What a Surface Phenylalanine and Its Neighbors Ask of a Binder

A phenylalanine stands exposed on a surface helix of the target, the MPN domain-containing protein from Thermodesulfobacteriota, with two arginines further along the chain. A small three-helix binder covers this patch and the strands and loops beside it. Every structure and every ranking below is a model's prediction; none has been tested in a laboratory.

Target sequence: MLKITRNIVDEMIRHGRAAAPLEACGYLAEKDGVVCKCIAMKNIDASPVHYSMDPAQQFAAIRSCRAEGLTIRAVYHSHPETGAYPSAEDIKLAFDPAVSYVIVSLAESTPCINSFTIRDHAVFSEKIEIIGSTANARCGGVLRP
Starting binder sequence: MSKEKFDKIFDFLGKTLKQVKKEIEEEKKEGGEDSARVFKHFLMRFLFKMLDKLEKHVEKNSNSELVERVEKLKKKLKKMVRQ

Predicted complex (target, then binder):
Amino acid sequence: MLKITRNIVDEMIRHGRAAAPLEACGYLAEKDGVVCKCIAMKNIDASPVHYSMDPAQQFAAIRSCRAEGLTIRAVYHSHPETGAYPSAEDIKLAFDPAVSYVIVSLAESTPCINSFTIRDHAVFSEKIEIIGSTANARCGGVLRP
Amino acid sequence: MSKEKFDKIFDFLGKTLKQVKKEIEEEKKEGGEDSARVFKHFLMRFLFKMLDKLEKHVEKNSNSELVERVEKLKKKLKKMVRQ
């Protein structure tokens, strides 16, 4: 299960929309089992259907997370015109079975976000729990009008 | 793809591979084995995408010298993924 705060979900969507029609990409970092930081990265492919990140920027991002006590939990990218499912290329190039691959689809007016783990070229769906809605933050009580 | 563009991409990929190896070893010392593994695997996407471009060029041109150069680099990358 991927636990993520609402503001980080919103950051991913904003990044995907700002980059459209090109793919956006980046990292999601967690602390105490909750994704709490979105690290927008430059898509050096500058493509609506592919993404790559510069190795020097990848080095810097991962080390910055370690310095802040954060752990890289997921890599994300956007699909401006296709659904939130990994492409054949995404599956082929998914080398770490321990991280999540998060895909933001902007193909429809309401963004669709899915999370996957990938191992031996097999794709497994992962549930997303969005935290930071007032209901979750107040599990012992719900504010009433 | 021109031969000049191929040589530039090939040289860049070779230099990047060397730098990636160095950075993985540094991450291992500072962040441990799991951090180094995650670090390595994210960087491999970039390297394998560049390799794919070179492979497609070689297949179109059937140049035996370029085939051997690409195959040697491919073996290095595959070895890194397994380690």

The phenylalanine is the target's Phe59, and the arginines are Arg63 and Arg66. In the starting design, the binder's helix 1 lays Gln19, Val20 and Glu23 against Phe59, while Glu23 and Glu27 form salt bridges with the arginines. Helix 2 supplies most of the rest. Its Phe39, Leu43 and Phe46 cover the target's Pro55, Phe59 and nearby residues, and Phe42 reaches a greasy pocket that includes Tyr27, Ile72, Val75 and Val99. His41, Arg45 and Lys49 meet the loops and the acidic residues around Glu89. Each trial changes the best design so far, which at first is the starting design.

Q: Trial 1 edits glutamate 27 to aspartate on helix 1, keeping the charge but shortening the side chain. How does it rank?
A: It ranks worse, so the edit is dropped. Glu27 pairs with both Arg63 and Arg66 of the target; Asp27 pairs only with Arg66. The shorter acid probably cannot serve both arginines, and a new contact between the binder's Val38 and Ile62 does not make up for it.

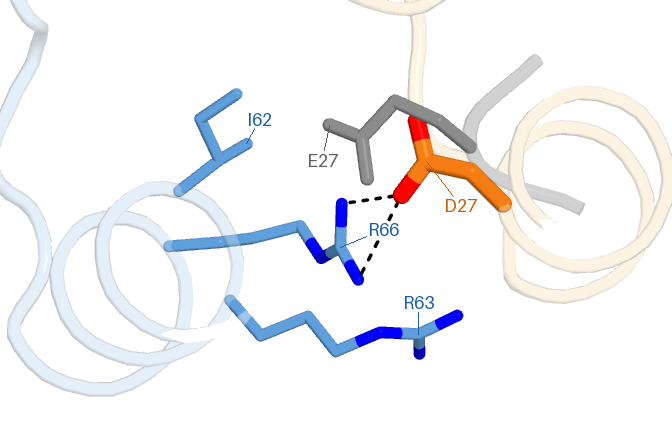
Close-up of glutamate 27 to aspartate, with the old side chain in gray, the new one in orange and the target's Ile62, Arg63 and Arg66 in blue. Dashes in these pictures mark polar contacts in a single prediction; the text goes by what most predictions agree on, which may be fewer bonds.

Q: Trial 2 edits glutamine 19 to asparagine, also on helix 1. Does a shorter amide matter here?
A: Hardly: the design ranks about level with the best design so far, which stays as it was. Gln19 rests on Phe59, and Asn19 has no steady contact. Elsewhere, Leu43 gains a backbone hydrogen bond to the target's Gln58, while Arg45 loses its salt bridge with Glu89. These small changes may roughly cancel.

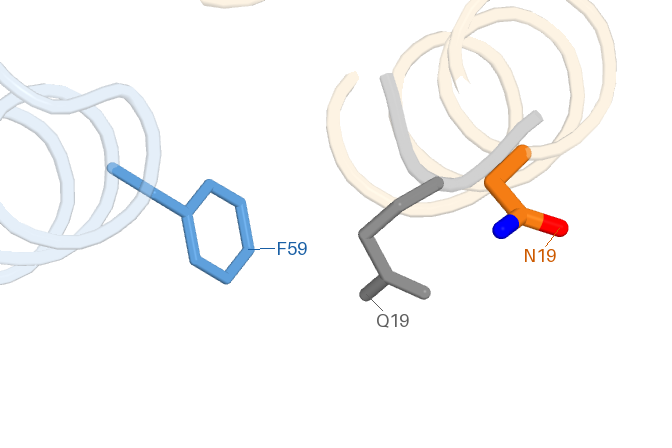
Close-up of glutamine 19 to asparagine, with the target's Phe59.

Q: Trial 3 makes two edits on helix 2: serine 35 to threonine and histidine 41 to glutamine. What does the pair do?
A: It is predicted to bind far more tightly, and both edits are carried forward. Ser35 had no steady contact; Thr35 packs against Ile62 and Ile72 and bonds to the backbone of Ile72. His41 bonded to the backbone of Phe95, whereas Gln41 bonds to the backbone of Leu93, Phe95 and Asp96. The added contacts plausibly help, but the trial cannot divide the credit.

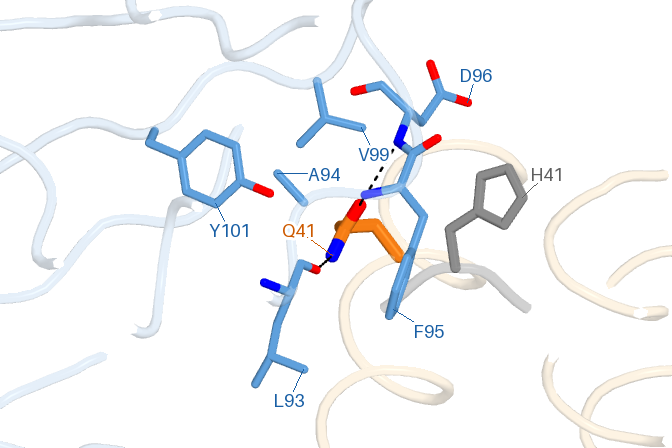
Close-up of histidine 41 to glutamine, with the target's Leu93, Ala94, Phe95, Asp96, Val99 and Tyr101.

Q: Trial 4 puts asparagine in two places: glutamate 23 to asparagine on helix 1 and phenylalanine 46 to asparagine on helix 2. Can a small polar residue stand in?
A: The design ranks far worse, and neither edit is kept. Glu23 touches Phe59 and pairs with Arg63 and Arg66; Phe46 covers Ile44 and Pro55. Both asparagines are left without steady contacts. Losing a charge and a large greasy ring together likely hurts, though the share of each is unknown.

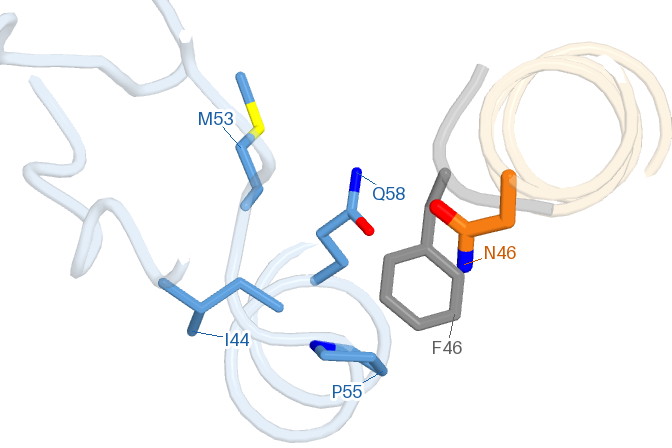
Close-up of phenylalanine 46 to asparagine, with the target's Ile44, Met53, Pro55 and Gln58.

Q: Trial 5 returns to position 27, with glutamate 27 to glutamine. The size is nearly the same, but the charge is gone. Is that enough?
A: No, it comes out far behind in the prediction and is set aside. Glu27 forms a salt bridge with Arg66 and touches Ile62; Gln27 keeps only a hydrogen bond to Arg66. Beside a positively charged arginine, the missing negative charge is the likely cost. Glu23 also loses its salt bridge with Arg66, and Thr35 its contacts with Ile72.

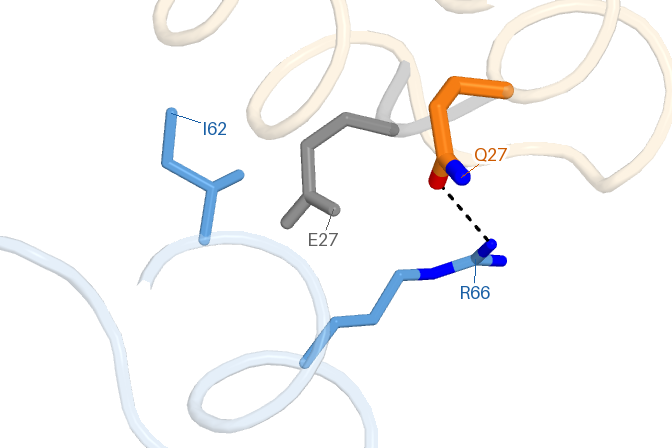
Close-up of glutamate 27 to glutamine, with the target's Ile62 and Arg66.

Q: Trial 6 makes two edits on helix 2: threonine 35 to serine and phenylalanine 39 to tyrosine. Each is a difference of one small group. Do they matter?
A: Together they rank far lower, and the best design so far is unchanged. Tyr39 still touches Gln58, Phe59 and Ile62, just as Phe39 does. Ser35 only grazes Ile62 and loses everything Thr35 had at Ile72. The lost contacts point toward position 35, but the added hydroxyl at 39 could also be costly.

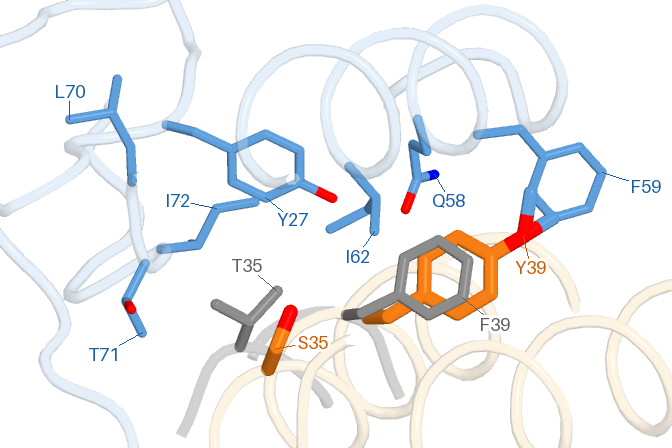
Close-up of phenylalanine 39 to tyrosine and threonine 35 to serine, with the target's Tyr27, Gln58, Phe59, Ile62, Leu70, Thr71 and Ile72.

Q: Trial 7 edits glutamate 23 to arginine, reversing the charge on helix 1. What follows?
A: The edit is predicted to bind far more weakly and is not kept. Arg23 still lies against Phe59, but both salt bridges, to Arg63 and Arg66, are gone. Like charges repel, which probably explains much of the drop. Gln19 and Val20 also lose their contacts with Phe59.

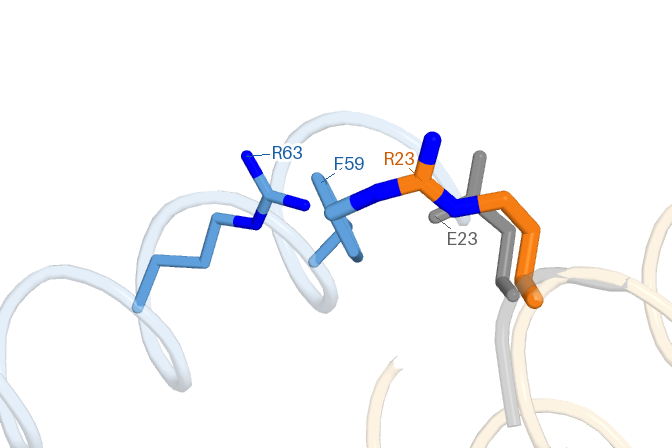
Close-up of glutamate 23 to arginine, with the old binder laid onto the new pose and the target's Phe59 and Arg63.

Q: Trial 8 enlarges two side chains: threonine 16 to leucine on helix 1 and phenylalanine 39 to tryptophan on helix 2. Does more greasy surface help?
A: The pair ranks far worse, and neither edit stays. Leu16 keeps Thr16's contact with Pro55 and adds Phe59, while Trp39 keeps Phe59 and Ile62 but loses Gln58. Meanwhile Glu23 loses Phe59 and its salt bridge with Arg66. The extra bulk may disturb its neighbors, but which edit is to blame is unresolved.

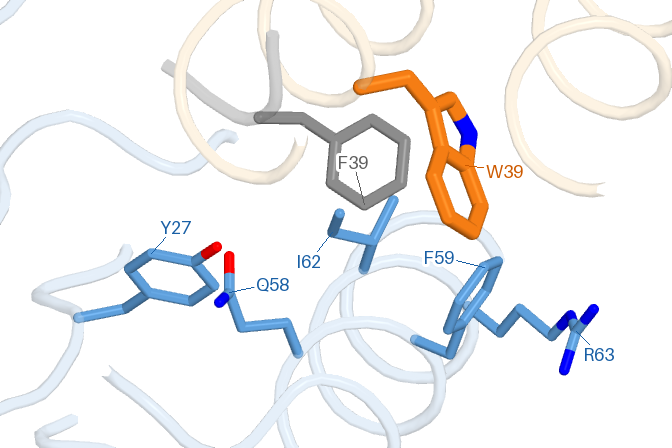
Close-up of phenylalanine 39 to tryptophan, with the target's Tyr27, Gln58, Phe59, Ile62 and Arg63.

Q: Trial 9 edits leucine 43 to lysine, placing a charge in the middle of helix 2. How does the site take it?
A: Badly: it falls far behind in the prediction, and leucine stays. Leu43 touches Pro55, Gln58 and Phe59, and its backbone bonds to Gln58. Lys43 keeps only Phe59, and the whole binder settles differently. A charged side chain is probably a poor match for this largely greasy spot.

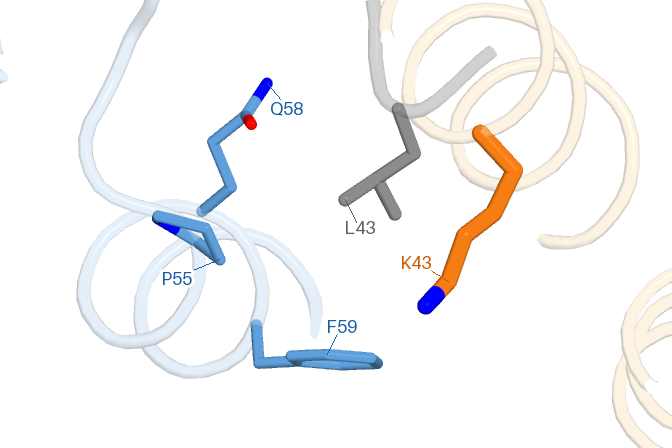
Close-up of leucine 43 to lysine, with the target's Pro55, Gln58 and Phe59.

Q: Trial 10 edits phenylalanine 42 to leucine on helix 2. Both are greasy, but one is smaller and has no ring. Is leucine enough?
A: It ranks far worse, so phenylalanine remains. Phe42 touches Tyr51, Met53, Val75, Val99 and Tyr101. Leu42 touches only Tyr27, though the backbone bond to Gln58 survives. The smaller side chain likely fills the pocket less well.

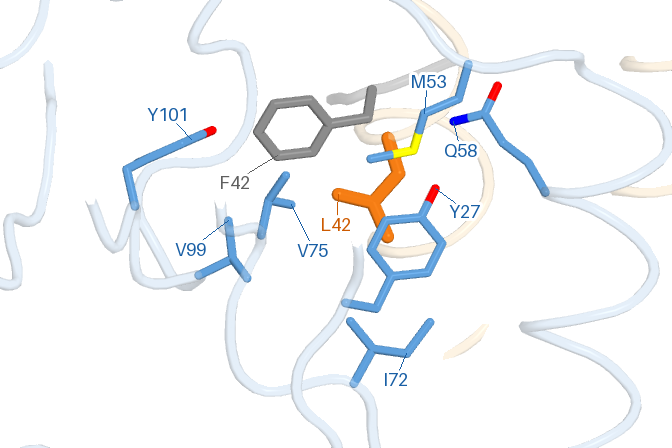
Close-up of phenylalanine 42 to leucine, with the target's Tyr27, Met53, Gln58, Ile72, Val75, Val99 and Tyr101.

Q: Trial 11 edits glutamine 41 to glycine, removing the side chain altogether. What is it worth?
A: Something, it seems, since the design ranks worse and glutamine is retained. Gln41's bonds to the backbone of Leu93, Phe95 and Asp96 disappear, and Gly41 makes only a faint contact with Phe95. With no side chain, glycine cannot replace them, which probably accounts for part of the loss.

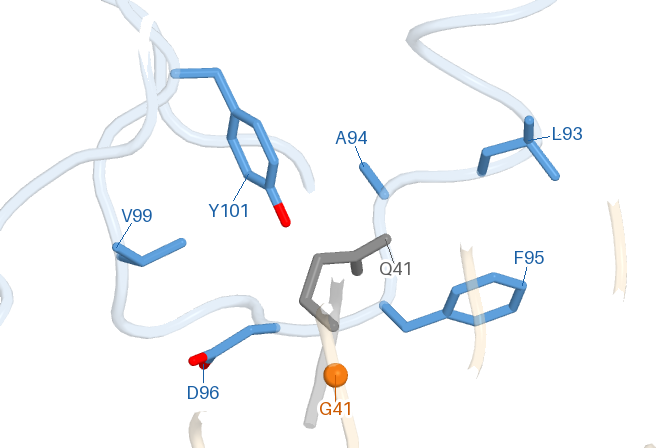
Close-up of glutamine 41 to glycine, with the target's Leu93, Ala94, Phe95, Asp96, Val99 and Tyr101.

Q: Trial 12 edits glutamine 19 to methionine, a greasier side chain facing Phe59. Does it suit the ring better?
A: The prediction says no, by a large margin, and the edit is dropped. Met19 touches Phe59 just as Gln19 does. The losses lie elsewhere: Glu23's salt bridge with Arg66 and Thr35's contacts with Ile72. Why this edit should bring them about is not clear from the contacts.

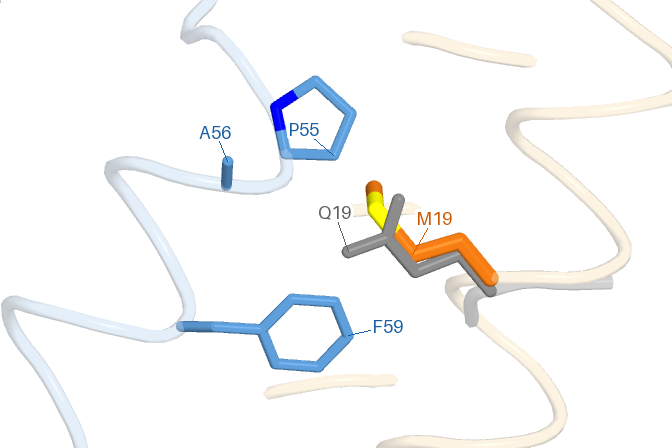
Close-up of glutamine 19 to methionine, with the old binder laid onto the new pose and the target's Pro55, Ala56 and Phe59.

Q: Trial 13 edits arginine 45 to glutamine on helix 2, giving up a positive charge near Glu89 and Asp90. What is the result?
A: It ranks better and becomes the best design so far. On paper this is surprising: Arg45 has salt bridges with both acids and contacts with Tyr51 and Leu93, and Gln45 keeps only Leu93. Glu23 gains contacts with Ile62 and Arg63, but the contacts do not really explain the gain. Perhaps a second positive charge is dispensable with Lys49 nearby.

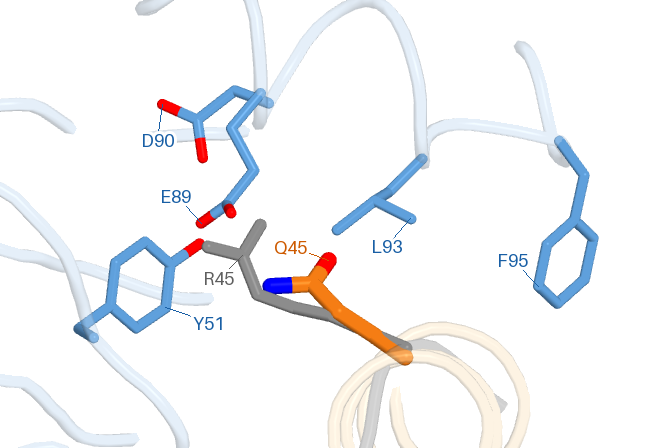
Close-up of arginine 45 to glutamine, with the target's Tyr51, Glu89, Asp90, Leu93 and Phe95.

Q: Trial 14 edits glutamine 19 to phenylalanine, setting ring against ring at Phe59. Does that pay?
A: It comes out far behind, and glutamine stays. Phe19 does touch Phe59, but so did Gln19. Glu23 loses its contacts with Ile62 and Arg63 and its salt bridge with Arg66. The larger side chain may be disturbing that neighbor.

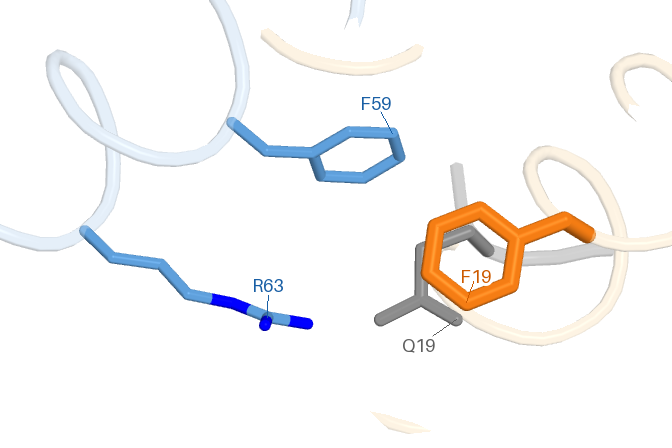
Close-up of glutamine 19 to phenylalanine, with the target's Phe59 and Arg63.

Q: Trial 15 edits lysine 49 to leucine, near the end of helix 2. Can a greasy side chain take over?
A: It is predicted to bind far more weakly, and lysine is kept. Lys49 forms salt bridges with Asp45 and Glu89 and hydrogen bonds with Ser52 and the backbone of Tyr51. Leu49 still touches Glu89 and Leu93, but having no charge it can pair with neither acid, a likely reason for the drop.

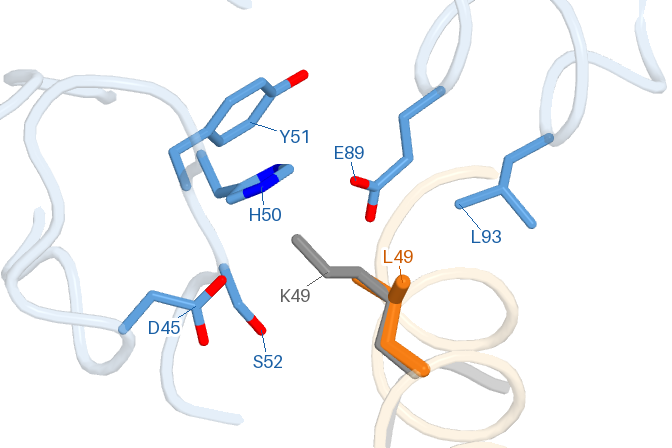
Close-up of lysine 49 to leucine, with the target's Asp45, His50, Tyr51, Ser52, Glu89 and Leu93.

Q: Trial 16 edits glycine 32 to asparagine, in the loop between helices 1 and 2, and phenylalanine 42 to glutamine. Can a polar side chain work in the pocket?
A: The pair ranks worse, and neither edit is carried forward. Asn32 gains a contact with Arg66. Gln42 hydrogen-bonds to Tyr27 and Asp96 but gives up Met53, Val75, Val99 and Tyr101, and the binder shifts. The lost greasy contacts may outweigh the new bonds, though the two edits cannot be separated.

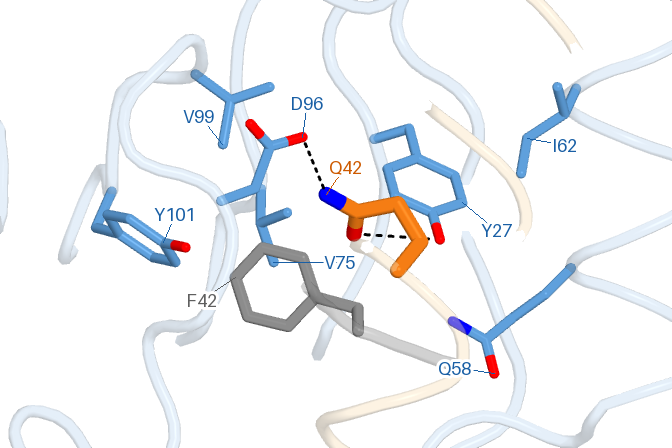
Close-up of phenylalanine 42 to glutamine, with the target's Tyr27, Gln58, Ile62, Val75, Asp96, Val99 and Tyr101.

Q: Trial 17 edits lysine 15 to aspartate on helix 1 and, again, phenylalanine 42 to glutamine. Does the new partner change the picture?
A: It does: this pair ranks about even with the best design so far, which is left in place. Position 15 has no steady contact before or after. Gln42 now keeps Met53 and Val75, touches Tyr27 and hydrogen-bonds to Tyr51, while Gln41 bonds to Tyr101. These polar contacts may offset the lost ring.

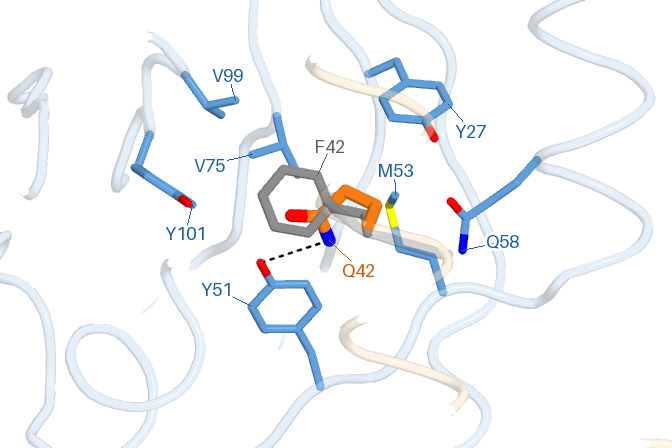
Close-up of phenylalanine 42 to glutamine, with the target's Tyr27, Tyr51, Met53, Gln58, Val75, Val99 and Tyr101.

The overall best is therefore the design from trial 13, which carries threonine 35, glutamine 41 and glutamine 45 and ranks far better than the start.

Final binder sequence: MSKEKFDKIFDFLGKTLKQVKKEIEEEKKEGGEDTARVFKQFLMQFLFKMLDKLEKHVEKNSNSELVERVEKLKKKLKKMVRQ

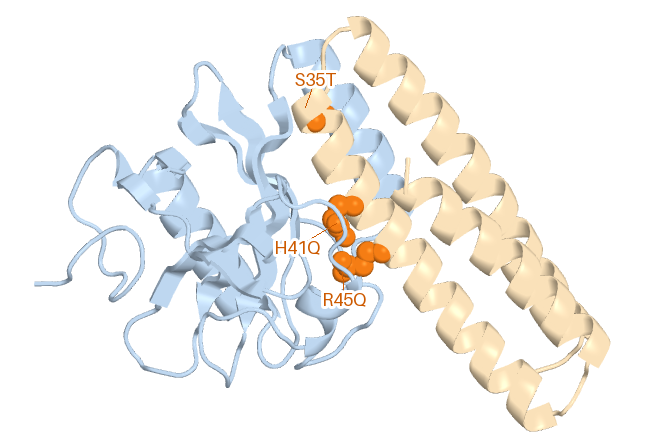
The whole final complex, with the target in pale blue, the binder in pale orange and the side chains that differ from the start as orange spheres.

What does this target want from a binder? Facing Arg63 and Arg66, the predictions favor negative charge at positions 23 and 27. Glutamate does better than aspartate or glutamine at 27, and arginine at 23 is strongly disfavored. Around Pro55 and Phe59, they favor a greasy leucine at 43 over lysine. Phenylalanine at 39 and 46 also looks worth keeping, though each was changed only alongside another edit.

In the pocket of Met53, Val75, Val99 and Tyr101, phenylalanine 42 is clearly favored over leucine, while glutamine gives mixed results in pairs. Near the acids Asp45 and Glu89, lysine 49 is favored over leucine, yet position 45 does better without its positive charge. Glutamine 41, with its bonds to the target's backbone, is favored over glycine. Threonine 35 looks helpful at Ile72, but it was never tested alone.

The predictions also advise against adding bulk at position 19: methionine and phenylalanine both touch Phe59 and still rank far lower, while asparagine, tried on the starting design, makes little difference. One more contact with the most prominent residue is not, by itself, a better design.